Shaping a minibinder against a bacterial oxidoreductase

A phenylalanine on a loop, set between a proline and a glycine, is the most distinctive residue of this site on a putative oxidoreductase from bacteria. The binder facing it is a helical miniprotein of 93 residues. All structures and all changes in binding described here are computed, and none has been checked by experiment.

Target sequence: MKTFKLNNGLEIPVLGFGVFQIPQEQTKQAILVAIEVGYRHIDTAQSYFNEEEVGEAIAETIIPREDLFITTKVWLSNYGYKNTKTSVKISLEKMKLDYLDLVLLHQPFGDVFGSYKAIVDFQKEGKIRAIGVSNFNELRMAYLIAFHR

Starting binder: SKKAFLRQVNELPEEFIEAIQKGYAEAAGDPEKLAEVEDKVNKLSKGMGAGVKAVQASDTDDDEEMMAIYKKNLAKFIPEEEADRYMEAAENQ

Predicted structure:
Amino acid sequence: MKTFKLNNGLEIPVLGFGVFQIPQEQTKQAILVAIEVGYRHIDTAQSYFNEEEVGEAIAETIIPREDLFITTKVWLSNYGYKNTKTSVKISLEKMKLDYLDLVLLHQPFGDVFGSYKAIVDFQKEGKIRAIGVSNFNELRMAYLIAFHR
Amino acid sequence: SKKAFLRQVNELPEEFIEAIQKGYAEAAGDPEKLAEVEDKVNKLSKGMGAGVKAVQASDTDDDEEMMAIYKKNLAKFIPEEEADRYMEAAENQ
């Protein structure tokens, strides 16, 4: 299977199976079928309200956890240091995972700095392997970098 | 269902995304304008969070009742006119 290698040595499967817009009652089975046909990267978010169903598929598949790449995203309603820390803990509990492979900040505005600090703390604890951002433009990205020197 | 409802209304409407992006672009290099934009976005974020929690704690799956609950909690943090606009935009997406 093809992967991308991150600058920290982590490999991301090129083919990710996104689970937005899948009806709740079909999410588990859709993920199991995707894994059966060769997907190893499952891409969800807190705003999809389906992390429990993602976790059910992960628990049921014969593919070992270490061979799966699980991404979720922190949504704006959960931004801020304390809120993000609680929300990621809940995401881990809903999915019944000891760690996430990738956690993204879903939107580039709001208390991004507080949320970023929270997911960095989880990365240091070994509960998140990689962190990133989504939908950031050049201006907001430069702003974030300048404030977190 | 609550999950389906929350997925729809908790998705930030495009007109709000565009207004936020424009606000940040206009505030570039101006700390006072930047603080104003950040305050508005932080209030919106808190209102959305309150809306989610209130709908999750409710005993209803009726769309109209969940809309009223979500809007009521959103309006605690943002002007009622903006909360009205949010709910209207979210309903149409």

That phenylalanine is target F109, and at the start binder L12, I20, Y24 and V41 surround it. The binder's first helix lies along target Y48 and F49, while its third runs past target W75, L76 and S77. Every swap is made in the binder, and each design is compared with its parent, the best design up to that point.

The first design swaps G to R at position 49, in the third helix, where the glycine only grazes target S77. It ranks higher and becomes the parent. The arginine lies against target S77 and N83 and hydrogen bonds to N78 and N83. The likely gain is reach: a long side chain tipped with hydrogen bond donors finds polar partners that glycine cannot.

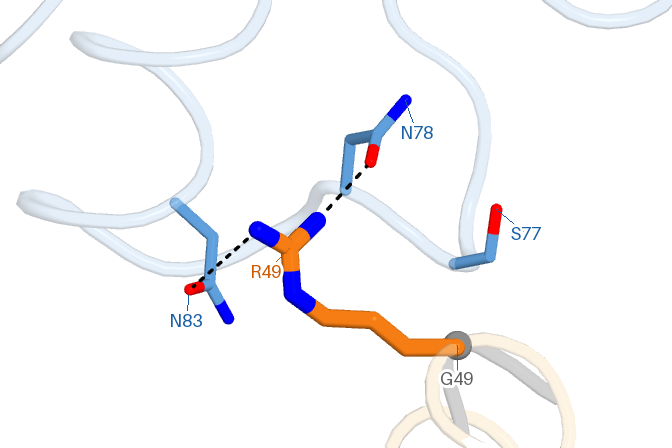
G to R at position 49 is shown beside target S77, N78 and N83, with the old residue in gray, the new side chain in orange and the target residues in blue. These views use one predicted model apiece and draw its polar contacts as dashes; the text follows the consensus of the predictions, so the two can differ.

Next comes K to L at position 3, in the first helix. The lysine rests on target Q24 and forms salt bridges with target E52 and E53. This swap is predicted to destabilize the complex greatly, and the parent stays. The variant has no reliable placement on the target, so its contacts are unknown. Presumably an uncharged leucine is a poor partner for neighboring glutamates.

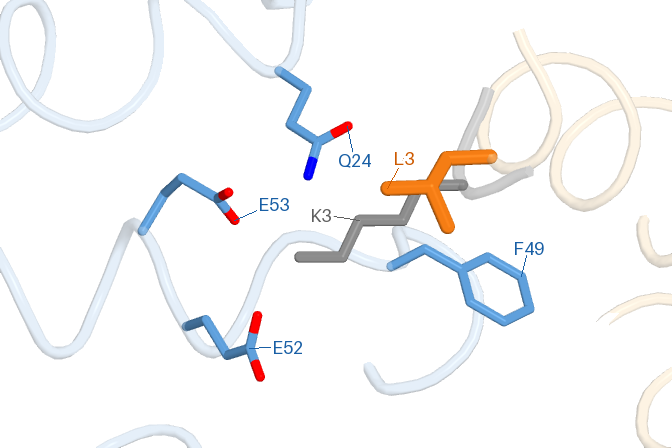
K to L at position 3 is shown with target Q24, F49, E52 and E53.

In the third helix, binder S45 touches target L76 and hydrogen bonds to its backbone. The design with S to L at position 45 ranks far lower and is set aside. No trustworthy bound structure emerges, but leucine lacks the hydroxyl for that bond and may be too large for such a close approach.

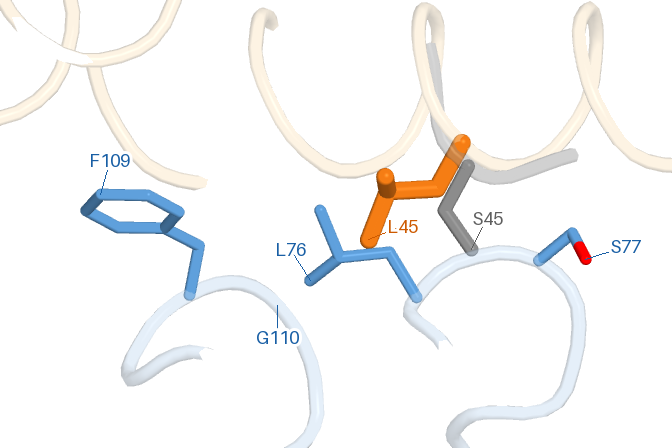
S to L at position 45 appears with target L76, S77, F109 and G110.

Another design swaps S to E at position 45, replacing the same serine and its link to target L76. It too ranks far below the parent, with its position on the target uncertain, so serine stays. Since both a greasy and a charged replacement fare badly, this spot probably needs a small side chain that can hydrogen bond to the target backbone.

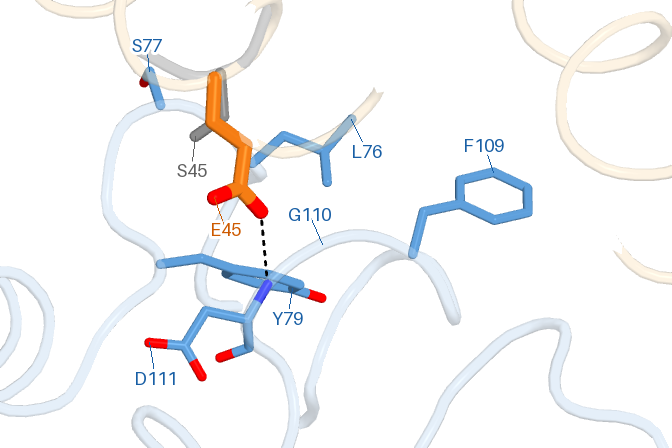
S to E at position 45 appears with target L76, S77, Y79, F109, G110 and D111.

The swap of R to T at position 49 replaces the arginine that contacts target S77, N78 and N83. A large destabilization is predicted, and arginine is retained. The model offers no dependable contacts for threonine. It can form hydrogen bonds, but is probably too short to reach the target asparagines.

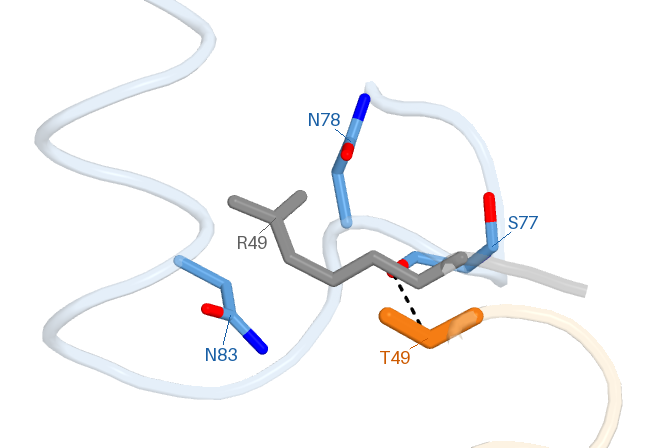
Target S77, N78 and N83 are drawn around R to T at position 49.

Back in the first helix, the swap is N to V at position 10. The asparagine touches target F49 and has a backbone hydrogen bond to target W75. This change is predicted to stabilize the complex and is carried forward. Valine keeps both interactions and adds packing against target S47. A backbone bond can survive a change of side chain, and a compact nonpolar group plausibly suits these aromatic neighbors better than an amide. Elsewhere, the salt bridge from binder E38 to target R140 disappears.

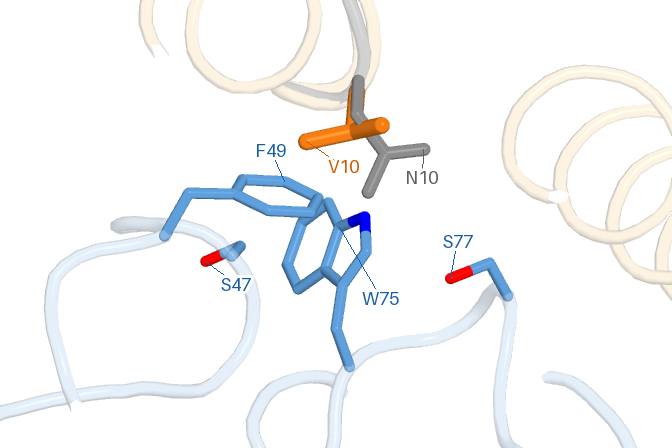
N to V at position 10 is shown with target S47, F49, W75 and S77.

On this parent comes R to S at position 49, where the arginine still lies on target S77 and bonds to N78 and N83. The design ranks far lower and is dropped, with no well-defined complex to inspect. Glycine, threonine and serine all trail arginine here, which suggests that polarity is not enough without arginine's length or charge.

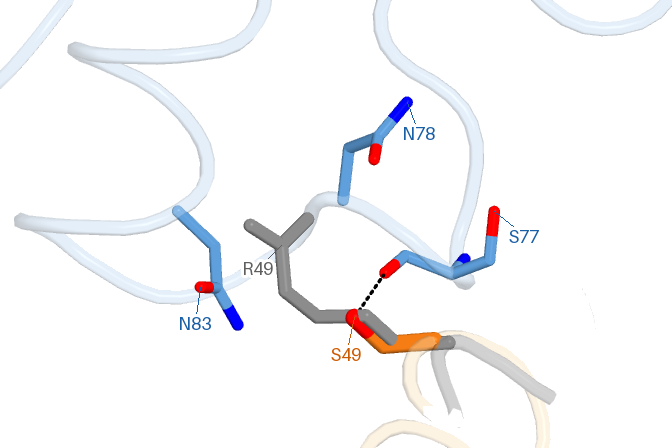
R to S at position 49 is shown with target S77, N78 and N83.

Four swaps now arrive together: K to L at position 3, V to Q at position 10, E to D at position 38 and A to S at position 75. In the parent, binder K3 touches target Q24 and F49 and pairs with E52 and E53, and binder V10 meets target S47, F49 and W75. Binder E38, in the third helix, and A75, in the fourth, make no lasting contact. The combination is predicted to be strongly destabilizing and is not kept. Its binding geometry is unresolved. The leucine at position 3 is the obvious suspect, having ranked far lower alone, but the effects of the others cannot be separated.

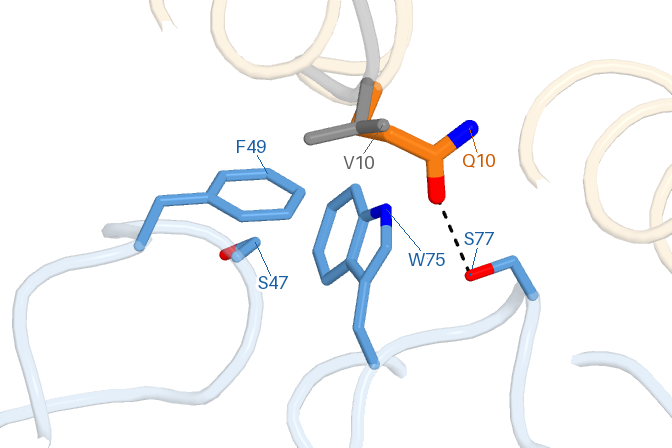
V to Q at position 10 is drawn with target S47, F49, W75 and S77.

Another combination joins K to E at position 3, A to P at position 4, V to E at position 10 and Q to K at position 56. Binder K3 and V10 have the contacts just described, while binder A4 brushes target Q24 and binder Q56 brushes target F49. This design ranks far lower, leaving the parent unchanged. It cannot be placed with confidence, though chemistry suggests several causes. Glutamate at position 3 would face like charges, proline can distort a helix, and glutamate at position 10 would put a charge among aromatic rings.

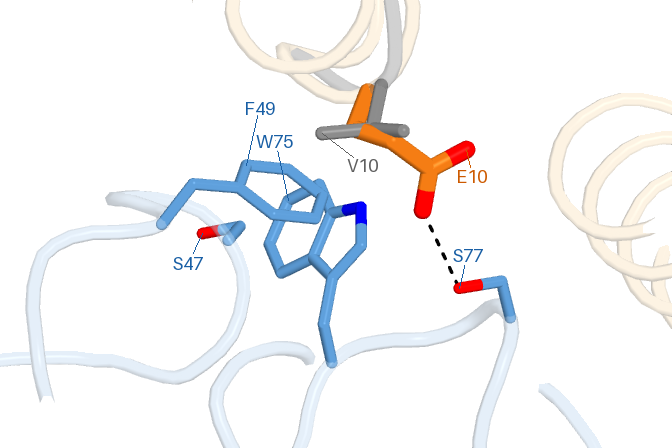
V to E at position 10 is drawn with target S47, F49, W75 and S77.

The next design alters the third helix with V to W at position 41 and M to L at position 48. The valine sits against target F109 and G110, and the methionine against target W75 and S77. Together the swaps are predicted to destabilize the complex substantially, and neither is kept. The tryptophan retains target F109 but loses G110, and the leucine touches target L76 in place of W75 and S77. Binder K3 also loses its salt bridge to target E53. New contacts do form, from binder V10, E11 and E38 to target W75, S47 and R140 respectively. The changed shapes may shift how the whole binder sits, though neither swap can be blamed alone.

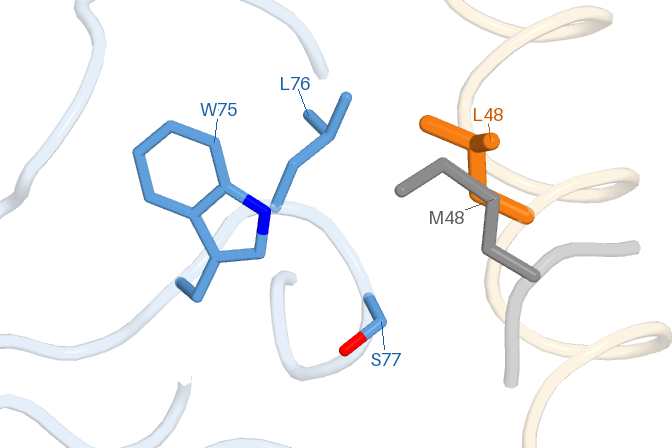
M to L at position 48 appears with target W75, L76 and S77.

In the second helix, binder I20 leans on target F109. With I to M at position 20, the design ranks higher and takes over as parent. Methionine touches the same ring, so the local contacts do not explain the gain. Farther off, binder V10 now packs against target W75, binder L12 reaches target L76, and binder E38 regains its salt bridge with target R140. Perhaps the flexible, unbranched side chain lets the surfaces settle together.

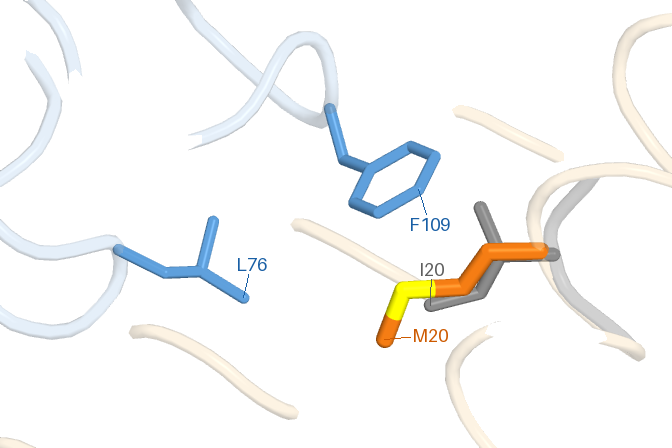
I to M at position 20 appears with target L76 and F109.

Then comes E to R at position 38, where the glutamate now touches target G110 and pairs with target R140. The prediction is a much less stable complex, so the parent stands. No credible bound arrangement is found. Repulsion is the likely cause, since the swap brings a positive charge near a target arginine. Simply losing the salt bridge is a weaker explanation, because an earlier parent ranks higher despite that loss.

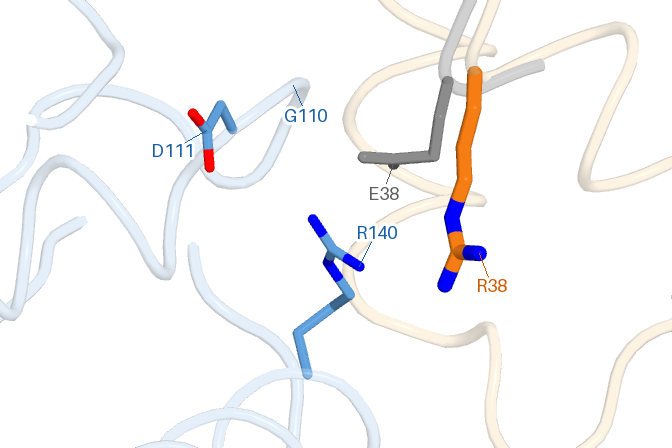
E to R at position 38 is overlaid on the parent's pose, with target G110, D111 and R140.

The swap of V to Y at position 41 replaces a valine nestled against target L76, F109 and G110. This design falls far below the parent in rank, and valine stays. The tyrosine makes only glancing contact with target F109 and G110, although binder E11 gains a hydrogen bond to target S47, and binder N42 and M48 gain packing on target G110 and L76 respectively. Both designs with a large ring at position 41 rank far lower, suggesting that the space beside this target loop fits a compact side chain.

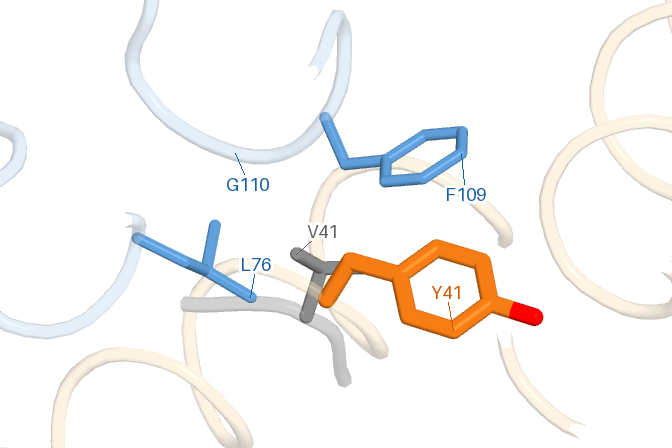
Target L76, F109 and G110 are drawn around V to Y at position 41.

Two swaps in the second helix follow, I to R at position 17 and Q to W at position 21. The isoleucine just skims target F109, and the glutamine rests against it. The pair is predicted to stabilize the complex, and both are carried forward. The arginine packs against target F109, while the tryptophan spreads over target P108, F109, N137 and R140. There seems to be room here for a broad ring to cover more surface, but neither swap is tested alone, so the credit belongs to the pair.

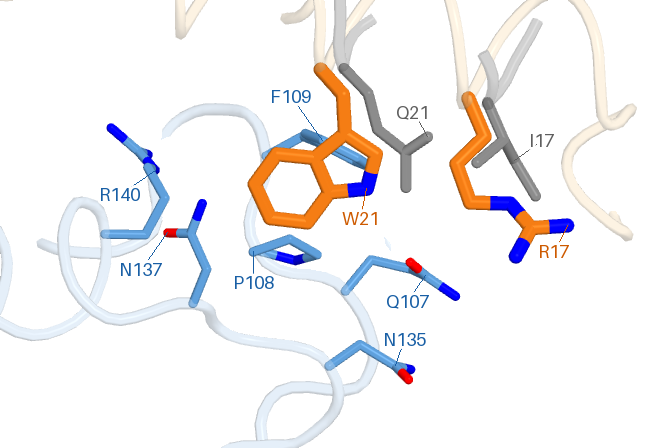
Q to W at position 21 and I to R at position 17 are shown with target Q107, P108, F109, N135, N137 and R140.

Another design combines V to A at position 9, E to L at position 11, E to D at position 18 and E to D at position 38. Binder V9 and E18 have no persistent target contact. Binder E11, in a loop, lightly touches target F20 and W75, and binder E38 meets target G110 and pairs with R140. The design ranks higher, and all four swaps are kept. The new leucine lies against target F20, and binder L12 gains contact with target Q107. The shorter aspartate at position 38 gives up the salt bridge and only grazes target G110, R140 and Y143. Nonpolar packing at position 11 is a plausible source of the gain, but no variant isolates it.

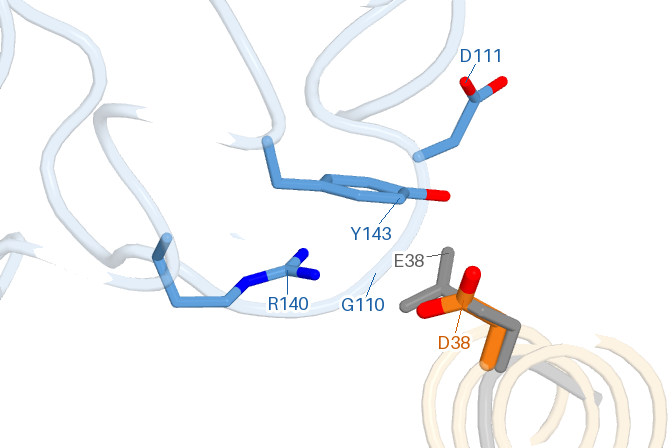
E to D at position 38 is shown with target G110, D111, R140 and Y143.

This design is the best overall and ranks far higher than the start. Its modelled interface is confident, and it differs from the starting binder by A9, V10, L11, R17, D18, M20, W21, D38 and R49.

Final binder: SKKAFLRQAVLLPEEFRDAMWKGYAEAAGDPEKLAEVDDKVNKLSKGMRAGVKAVQASDTDDDEEMMAIYKKNLAKFIPEEEADRYMEAAENQ

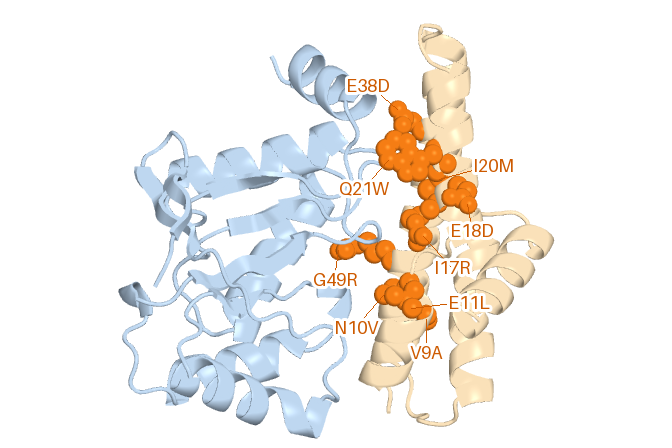
The whole final complex is shown with the target in pale blue, the binder in pale orange and the side chains that differ from the start as orange spheres.

For this target, the predictions favor close packing around two aromatic patches. Around target F109, that means binder L12, Y24, a flexible M20, the pair R17 and W21, and a compact V41. Across target F20, F49 and W75, it means nonpolar side chains at binder L6, V10, L11, L12, M48 and V52. Positions 6, 12, 24 and 52 are never varied, so their role is inferred from modelled contacts alone, as is that of binder R7 and N42, which bond to the target backbone.

The predictions also favor well-matched polar anchors: a positive K3 facing target E52 and E53, a small hydroxyl-bearing S45 against the backbone of target L76, and a long R49 reaching target N78 and N83. They disfavor removing the positive charge at position 3, enlarging position 45, shortening position 49, putting a large ring at position 41, or placing a positive charge at position 38 opposite target R140, even though the salt bridge there appears dispensable.